# Fitting a nanobody to a leucine patch among charged residues

A surface that mixes leucines with arginines and glutamates poses an awkward chemical problem: a binder has to cover the oily side chains while leaving nearby charges either a partner or access to water. The site considered here lies mostly on helices of an alpha/beta-type small, acid-soluble spore protein from Bacillota.

Target sequence: MPKNAKSPSGKGKQKKPKELTPLDRLKLEIAKELGLAEKIASAGWAELTAAESGRLGGVLNRRLKELQLAIGPKGTLIPTAKS

Starting nanobody: QVQLVESGGGLVQAGGSLRLSCAASGRTDSIRNMGWFRQAPGKEREIVGAINLIVEIAYYADSVRGRVTISRDYAQNTVYLQMNSLKPEDTAVYYCAAIPRWIPGGLSPDGAYNYWGQGTQVTVSS

Computed backbone of the complex, before any changes:
Amino acid sequence: MPKNAKSPSGKGKQKKPKELTPLDRLKLEIAKELGLAEKIASAGWAELTAAESGRLGGVLNRRLKELQLAIGPKGTLIPTAKS
Amino acid sequence: QVQLVESGGGLVQAGGSLRLSCAASGRTDSIRNMGWFRQAPGKEREIVGAINLIVEIAYYADSVRGRVTISRDYAQNTVYLQMNSLKPEDTAVYYCAAIPRWIPGGLSPDGAYNYWGQGTQVTVSS
Repeated sequence: MPKNAKSPSGKGKQKKPKELTPLDRLKLEIAKELGLAEKIASAGWAELTAAESGRLGGVLNRRLKELQLAIGPKGTLIPTAKS
Repeated sequence: QVQLVESGGGLVQAGGSLRLSCAASGRTDSIRNMGWFRQAPGKEREIVGAINLIVEIAYYADSVRGRVTISRDYAQNTVYLQMNSLKPEDTAVYYCAAIPRWIPGGLSPDGAYNYWGQGTQVTVSS
């Protein structure tokens, strides 16, 4: 599960708003479809149960195949078929 | 439920560039895919390219590959078609189109799209 772990750090403690990777955006859309978006927003990804994480992962795998995409480095998505 | 308005068309010399915009309004939070199509006089409408708005992955027709780029504003209300190295055969009316459902990756025919803009004329002079 990718996180925005590369936020720049400096003397200011204000964290830059997270820039979502394409994979992050896809996961959040799927979470919305499964009714998990509010739980993630309030309690974080770590609070998903194993069953919830499994359902999200299953939908994600199916959606990637439908979109003809594979997971690339750093949360990117790479086309798997000629476009 | 969704309205699309193209802008940015006009007359440009061969070799030039033009950026088209597609502004969406209405129930835009449901849109998953947007496409750009074009229709030259006497020809069937053909796809130029498409973008999945959730993952921001774009796909292009072979006839324009390497010369066009589809991008969008992070506000998800506007999609752009940047066209470079324009040729007279790019002369056409350009349309943006949208569909609120997931569709397969790659390019889809115009029949897969539910919402259409009015079109904007692009004319490339030799």

All structures and binding outcomes here are computed predictions, and none comes from an assay. Residues are numbered sequentially along each chain, not by an antibody scheme. Substitutions are always in the nanobody, whose binding loops are CDR1, CDR2 and CDR3. Each round starts from the best design so far and is judged against it.

## Round 1: R32D, W102L, P104A

R32 in CDR1 forms a salt bridge with target E29. In CDR3, W102 lies against target L26, E29, R63 and L67 and hydrogen-bonds to E33, while P104 grazes target E66. What happens with aspartate, leucine and alanine in their places?

The modelled interface deteriorates sharply, and no reliable pose emerges. Aspartate probably repels E29, and leucine lacks tryptophan's broad ring and hydrogen-bond donor, but these effects cannot be separated.

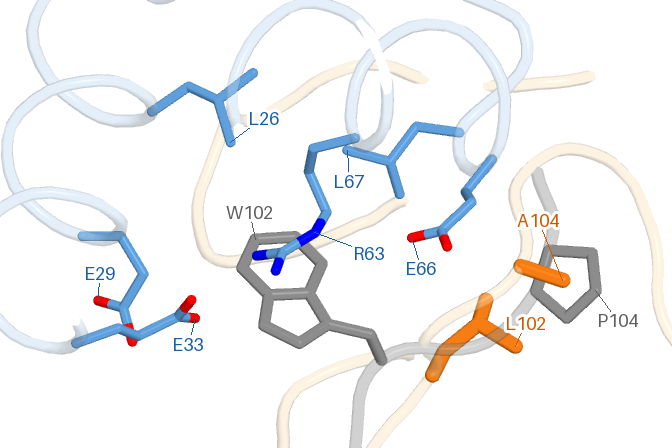
W102L and P104A near target L26, E29, E33, R63, E66 and L67, with old side chains gray, new ones orange and target residues blue. Throughout, dashed lines are the polar contacts of just the one model drawn; the text follows the consensus of the predictions, so the two can differ.

## Round 2: G105L

G105 in CDR3 shares a backbone-to-backbone hydrogen bond with target E66. What does adding a leucine side chain do?

The modelled interface deteriorates, leaving the binder's placement uncertain. Leucine has the same backbone groups, so the contacts alone do not explain this.

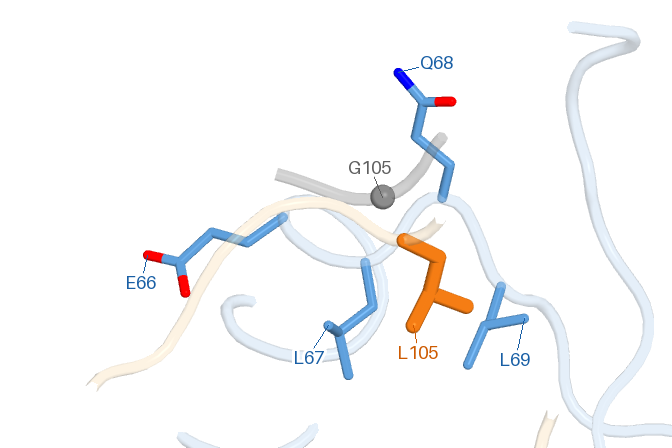
G105L beside target E66, L67, Q68 and L69.

## Round 3: I54T

I54 in CDR2 rests against target R25 and E29, and its backbone hydrogen-bonds to R25. How does threonine fare here?

With this substitution the modelled interface deteriorates, and the pose is unsettled. Arginine and glutamate carry their charges on hydrocarbon stems, which isoleucine probably covers better than the smaller, polar threonine.

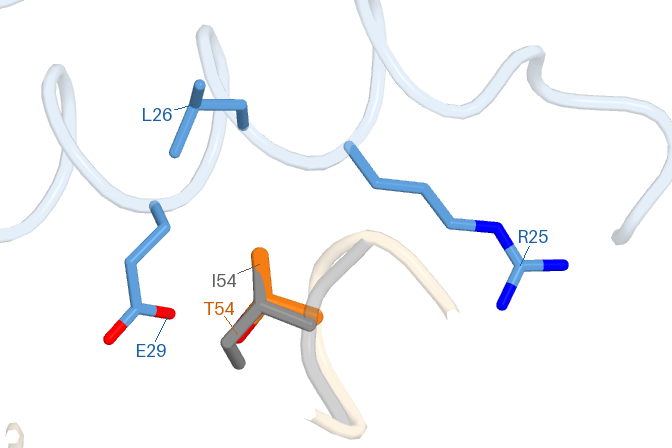
I54T beside target R25, L26 and E29.

## Round 4: I99V, G105R, G106P

Of these CDR3 residues, only G105 steadily touches the target, through its backbone bond to E66. What follows from shortening I99 and replacing both glycines?

The modelled interface improves, and all three substitutions are carried forward. P106 now presses on target L67, while V99 and R105 have no lasting contact. Binder Y59 also reaches L67, and W102 trades its contacts with target E29 and E33 for a hydrogen bond to E66. Proline may both stiffen the loop and cover the leucine, though its share is not isolated.

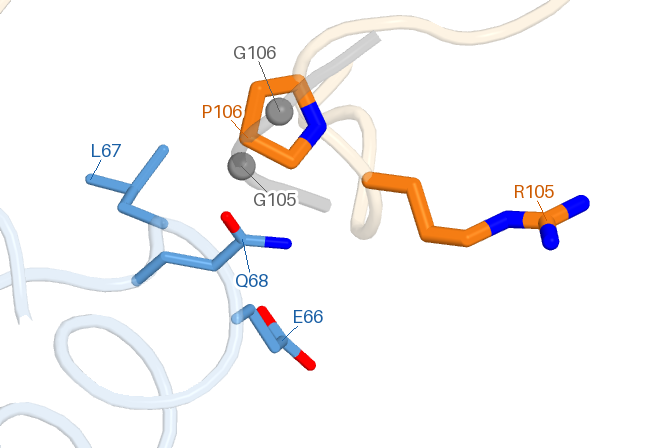
G105R and G106P near target E66, L67 and Q68, with the old binder laid onto the new pose.

## Round 5: R32K

R32 leans on target E29 and forms a salt bridge with it. Does it matter if lysine supplies the positive charge?

It does: the modelled interface improves, and K32 is kept. Lysine makes the same contacts, so they do not explain the gain. Its compact charged tip may simply fit more easily beside the glutamate.

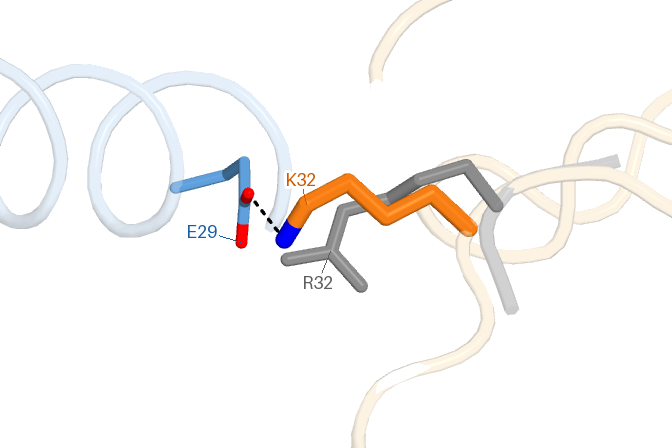
R32K beside target E29.

## Round 6: N52D, L53D, Y59F

In CDR2, N52 brushes target L67, and the L53 backbone hydrogen-bonds to target R25. Y59 lies against L67 and hydrogen-bonds to its backbone. What comes of two aspartates and a phenylalanine?

A large deterioration of the modelled interface follows, with no dependable pose. Phenylalanine lacks tyrosine's hydrogen-bonding hydroxyl, and added negative charge may be costly near the target's leucines and glutamates. Either could be responsible.

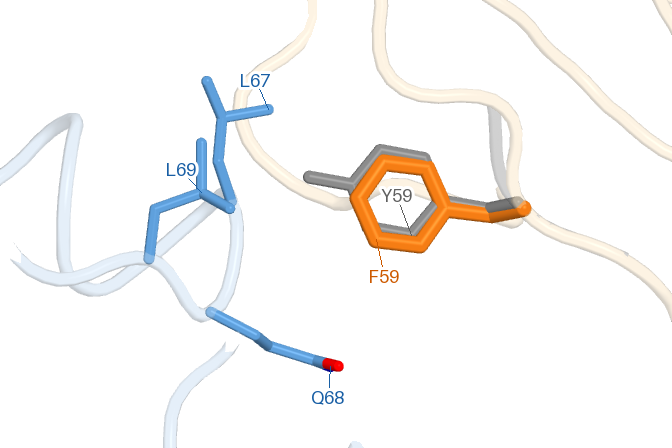
Y59F near target L67, Q68 and L69, with the variant laid onto the earlier design's pose.

## Round 7: N52Q, I57L, Y59M

N52 skims target L67, I57 covers target L69, and Y59 holds L67 by packing and a hydrogen bond. How do these uncharged replacements compare?

The modelled interface deteriorates markedly, and the pose shifts. Q52 and L57 keep the old partners, but M59 meets target S83 instead. Binder W102 returns from target E66 to E29 and E33, P104 leaves E66, and I54 loses its backbone bond to target R25. Losing the tyrosine's hold on L67 may let the binder slide.

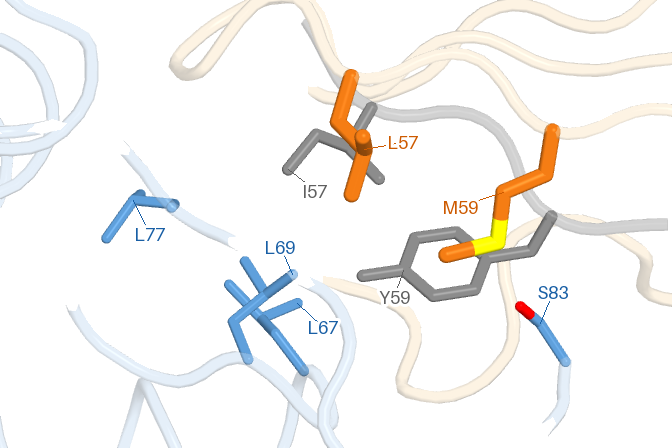
I57L and Y59M with target L67, L69, L77 and S83.

## Round 8: L53F, I54L, P106A

The backbones of L53 and I54 hydrogen-bond to target R25. I54 also covers R25 and E29, and P106 covers target L67. What if all three stay nonpolar but change shape?

The modelled interface deteriorates greatly. In a shifted pose, F53 has no steady partner, L54 adds target L26, and A106 touches target L67 and Q68 and bonds to the E66 backbone. Binder K32, however, loses target E29, and V55 exchanges target L26 for L69. The new contacts apparently cannot offset those displaced, including the salt bridge.

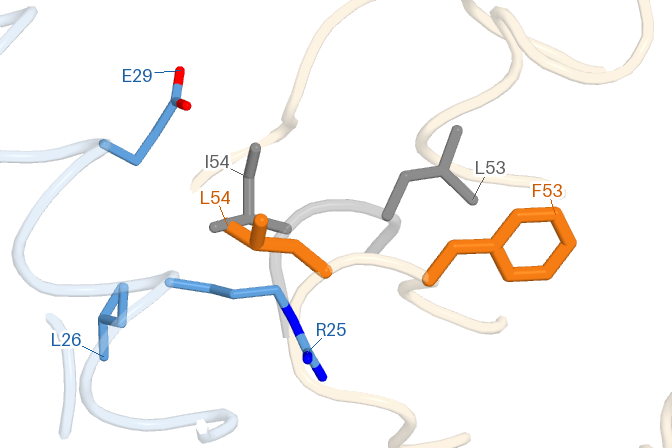
I54L and L53F near target R25, L26 and E29.

## Round 9: I31L, I103L, D110P

Neither I31 in CDR1 nor I103 and D110 in CDR3 touch the target consistently. Can changing them make a difference?

Yes, the modelled interface improves greatly, and all three are carried forward. Among the new residues only L103 reaches the target, grazing E66. Binder K32 gains a salt bridge to target E33, and W102 regains target E29 and its hydrogen bond to E33 while giving up E66 and L67. P104 also eases off target E66. The substitutions probably act indirectly, by shaping the loops that present K32 and W102.

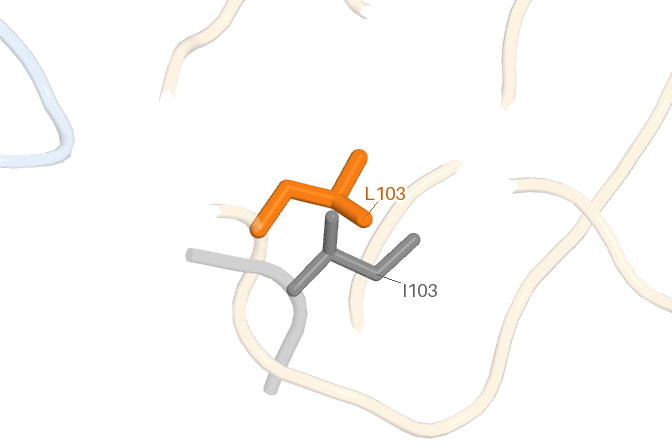
I103L, with no target residue close enough to be drawn.

## Round 10: K32Q, N52S, E56N

K32 now pairs with target E29 and E33, E56 pairs with target R25, and N52 sits against target L67. How do neutral polar replacements do?

The modelled interface deteriorates severely, and the binder cannot be placed with confidence. Amides cannot form salt bridges, so lost charge pairing is a likely cause, although the smaller serine may contribute.

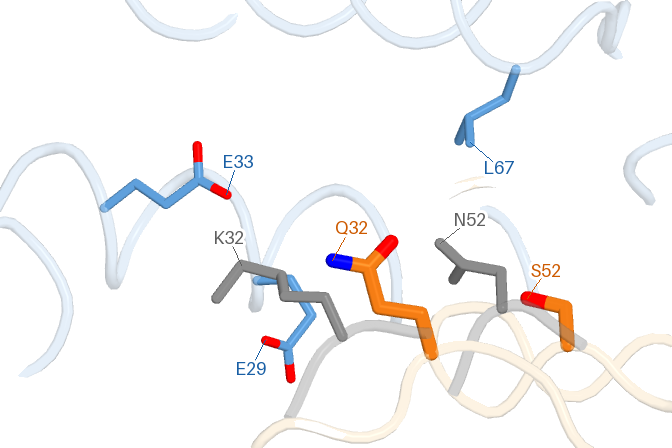
K32Q and N52S with target E29, E33 and L67.

## Round 11: I54Y, W102T, R105N

I54 covers target R25 and E29, W102 spans target L26, E29, E33 and R63, and R105 only brushes target E66 and Q68. What results when position 54 gains a ring, 102 loses its own and 105 turns neutral?

The result is a steep deterioration of the modelled interface, without a trustworthy pose. Threonine probably leaves much of tryptophan's space empty, and tyrosine may crowd the target helix.

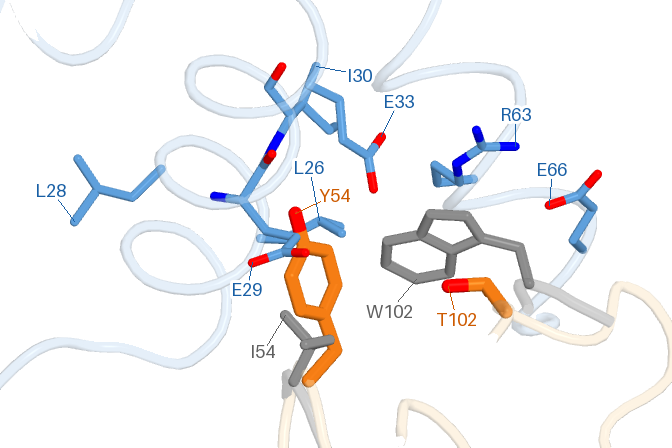
W102T and I54Y near target L26, E29, E33 and R63, with the variant laid onto the earlier design's pose.

## Round 12: V55A, L103V, P106Q

V55 in CDR2 nestles among target L26, L67 and L77. L103 grazes target E66, and P106 rests on target L67 and Q68. What do two smaller side chains and a glutamine bring?

Here the modelled interface deteriorates sharply. A55 reaches only L77, while V103 and Q106 merely skim L67. Binder K32 loses target E33, and Y59 loses its hydrogen bond. Thinner nonpolar cover over the leucines plausibly loosens the surrounding contacts.

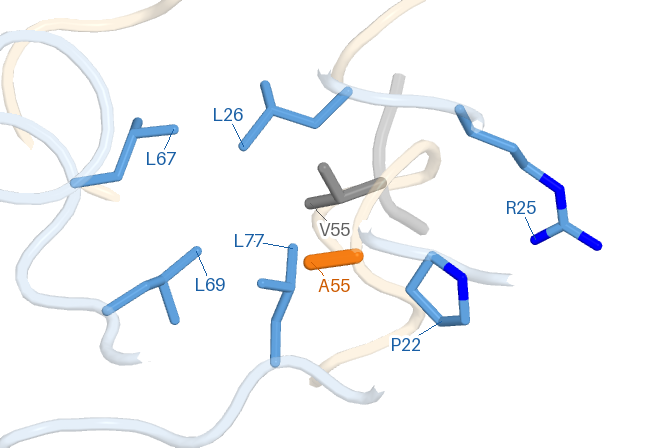
V55A among target L26, L67, L69 and L77.

## Round 13: I54M, I57V, P104A

I54 lies on target R25 and E29, I57 lies on target L69 and L77, and P104 just reaches target E66. How does the design respond to these chemically mild substitutions?

Its modelled interface deteriorates greatly, and no clear pose remains. All three stay nonpolar, which suggests that shape matters: methionine is unbranched and flexible, and valine has less reach than isoleucine.

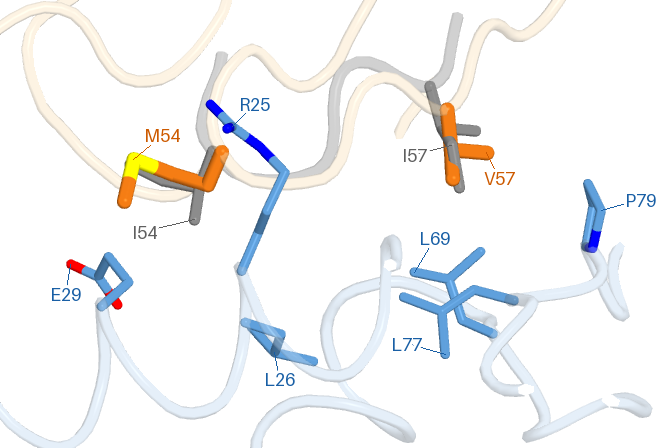
I57V and I54M near target R25, E29, L69 and L77.

## Round 14: L53I, W102Y, R105H

L53 now has no steady partner, and R105 skims target E66 and Q68. W102 covers target L26, E29, E33 and R63, hydrogen-bonding to E33. What happens with tyrosine there, alongside the other two substitutions?

The modelled interface deteriorates markedly. Y102 touches target R63 and L67 but misses L26 and the glutamates, and I53 and H105 make no lasting contact. Binder K32 loses E33, and Y59 loses its hydrogen bond. The smaller ring probably cannot span the site as tryptophan does.

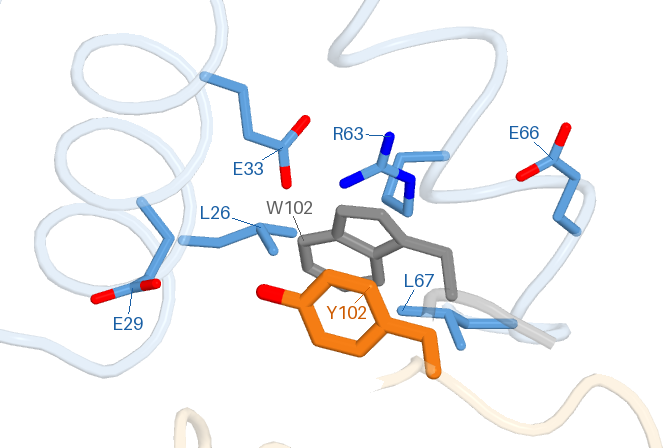
W102Y among target L26, E29, E33, R63, E66 and L67.

## Round 15: L53V, E56K, R105P

E56 forms a salt bridge with target R25, L53 has no steady contact, and R105 brushes target E66 and Q68. What is the effect of a charge reversal together with valine and proline?

The modelled interface deteriorates. Neither V53 nor K56 holds the target, and binder N52 and Y59 lose target L67. P105 settles on L67 and Q68, and the backbone of binder D29 bonds to the target's K32. These gains seem too little to repay the lost salt bridge and tyrosine contacts.

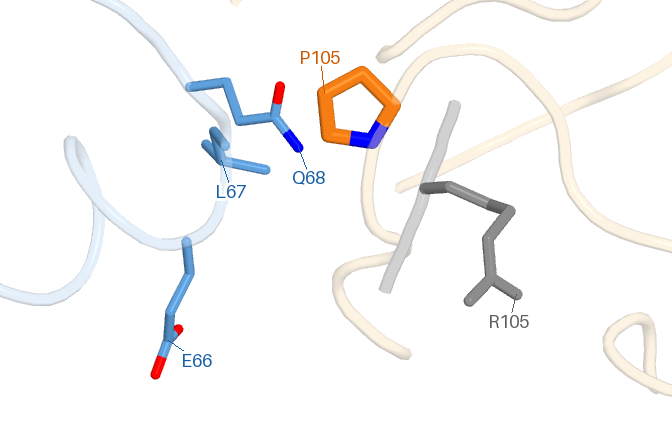
R105P near target E66, L67 and Q68, with the old binder laid onto the new pose.

## Round 16: W102R

W102 touches the target's acidic E29 and E33 as well as L26 and R63. How does a positive side chain fare in this mixed setting?

With arginine, the modelled interface deteriorates. R102 forms a salt bridge with target E66 but lies against the like-charged R63, and no longer contacts L26, E29 or E33. Binder K32 also loses E33. As the only substitution, it suggests that a broad neutral ring suits this spot better than a positive charge.

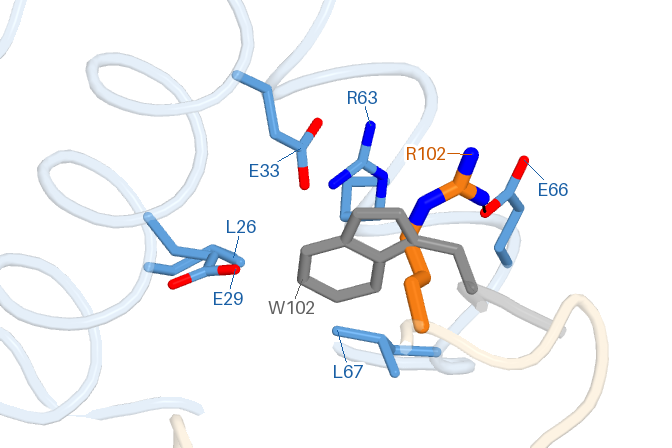
W102R among target L26, E29, E33, R63 and E66.

## Round 17: N52V, V55K, P104K

N52 touches target L67, V55 sits among target L26, L67 and L77, and P104 grazes target E66. What do a valine and two lysines do?

The modelled interface deteriorates severely, leaving no credible pose. The likeliest cause, though not isolated, is K55, whose charge would have to shed water among leucines that offer it no partner.

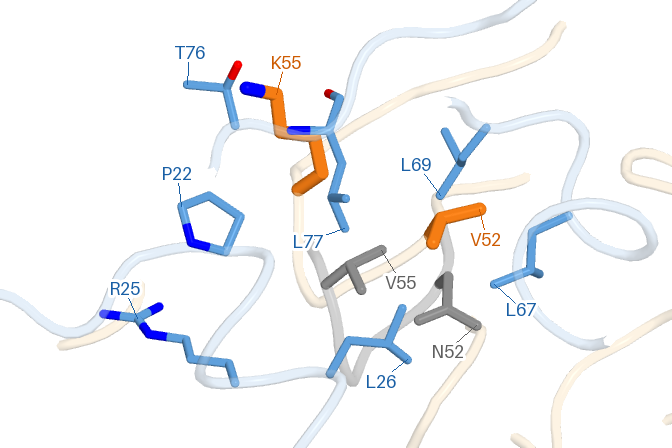
V55K and N52V near target L26, L67, L69 and L77.

## Round 18: N52D, I54R, I57Y

N52 meets target L67, I54 meets target R25 and E29, and I57 meets target L69 and L77. How does CDR2 take two charges and an aromatic ring?

A large deterioration of the modelled interface results, and placement is uncertain. R54 could be repelled by R25, D52 would put a charge against a leucine, and Y57 may be too bulky.

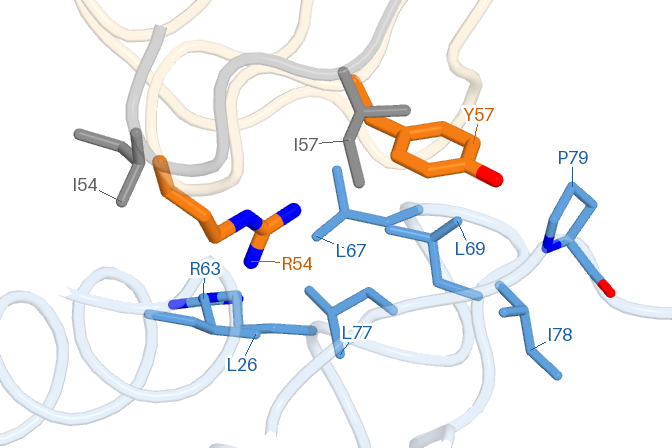
I54R and I57Y near target L26, L67, L69 and L77, with the variant laid onto the earlier design's pose.

## Round 19: I57L, Y59K, L103S

I57 spans target L69 and L77, Y59 covers target L67 and bonds to its backbone, and L103 brushes target E66. What follows with leucine, lysine and serine?

The modelled interface deteriorates steeply. L57 keeps only L69, and K59 and S103 have no steady contact. Binder K32 and W102 lose their polar bonds to target E33. Weaker packing on the leucines, or a change in CDR3 shape, may unsettle the acidic side of the site too.

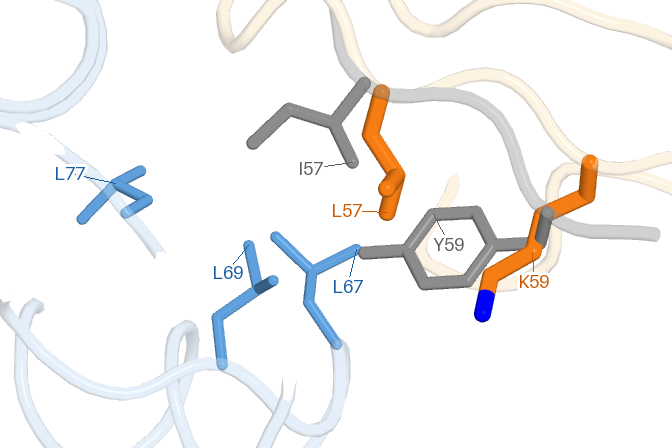
I57L and Y59K beside target L67, L69 and L77.

## What this target wants from a binder

The best design overall comes from round 9. It carries I31L, R32K, I99V, I103L, G105R, G106P and D110P, and its interface is confidently predicted and greatly improved over the start.

Final sequence: QVQLVESGGGLVQAGGSLRLSCAASGRTDSLKNMGWFRQAPGKEREIVGAINLIVEIAYYADSVRGRVTISRDYAQNTVYLQMNSLKPEDTAVYYCAAVPRWLPRPLSPPGAYNYWGQGTQVTVSS

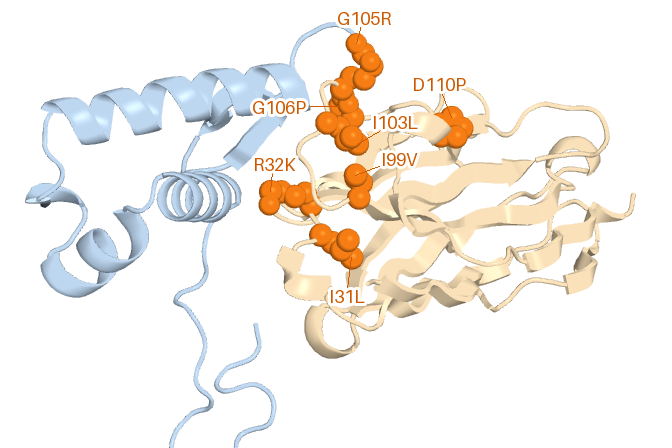
The final complex, with the target pale blue, the binder pale orange and side chains that differ from the start as orange spheres.

The predictions favor closely fitted nonpolar cover for the target's leucines: binder V55 among L26, L67 and L77, I57 across L69 and L77, and P106 on L67 and Q68. Binder N52 and Y59 also cover L67, with the tyrosine bonding to its backbone.

On the charged part of the site, they favor lysine at binder position 32 facing target E29 and E33, and glutamate at 56 facing target R25. Isoleucine at 54 lies along R25 and E29, while tryptophan at 102 combines broad packing with a hydrogen bond to E33. Single substitutions support the choices at 32, 54 and 102; the rest are inferred from contacts and grouped changes.

Designs are predicted to fare worse when they bring charge to the leucine patch, remove the salt bridges, or replace W102 or Y59, and even mild changes of shape at 54, 55 and 57 appear only in poorer designs. Loop positions with little or no target contact are worth varying, since they may help seat the side chains that carry the interface.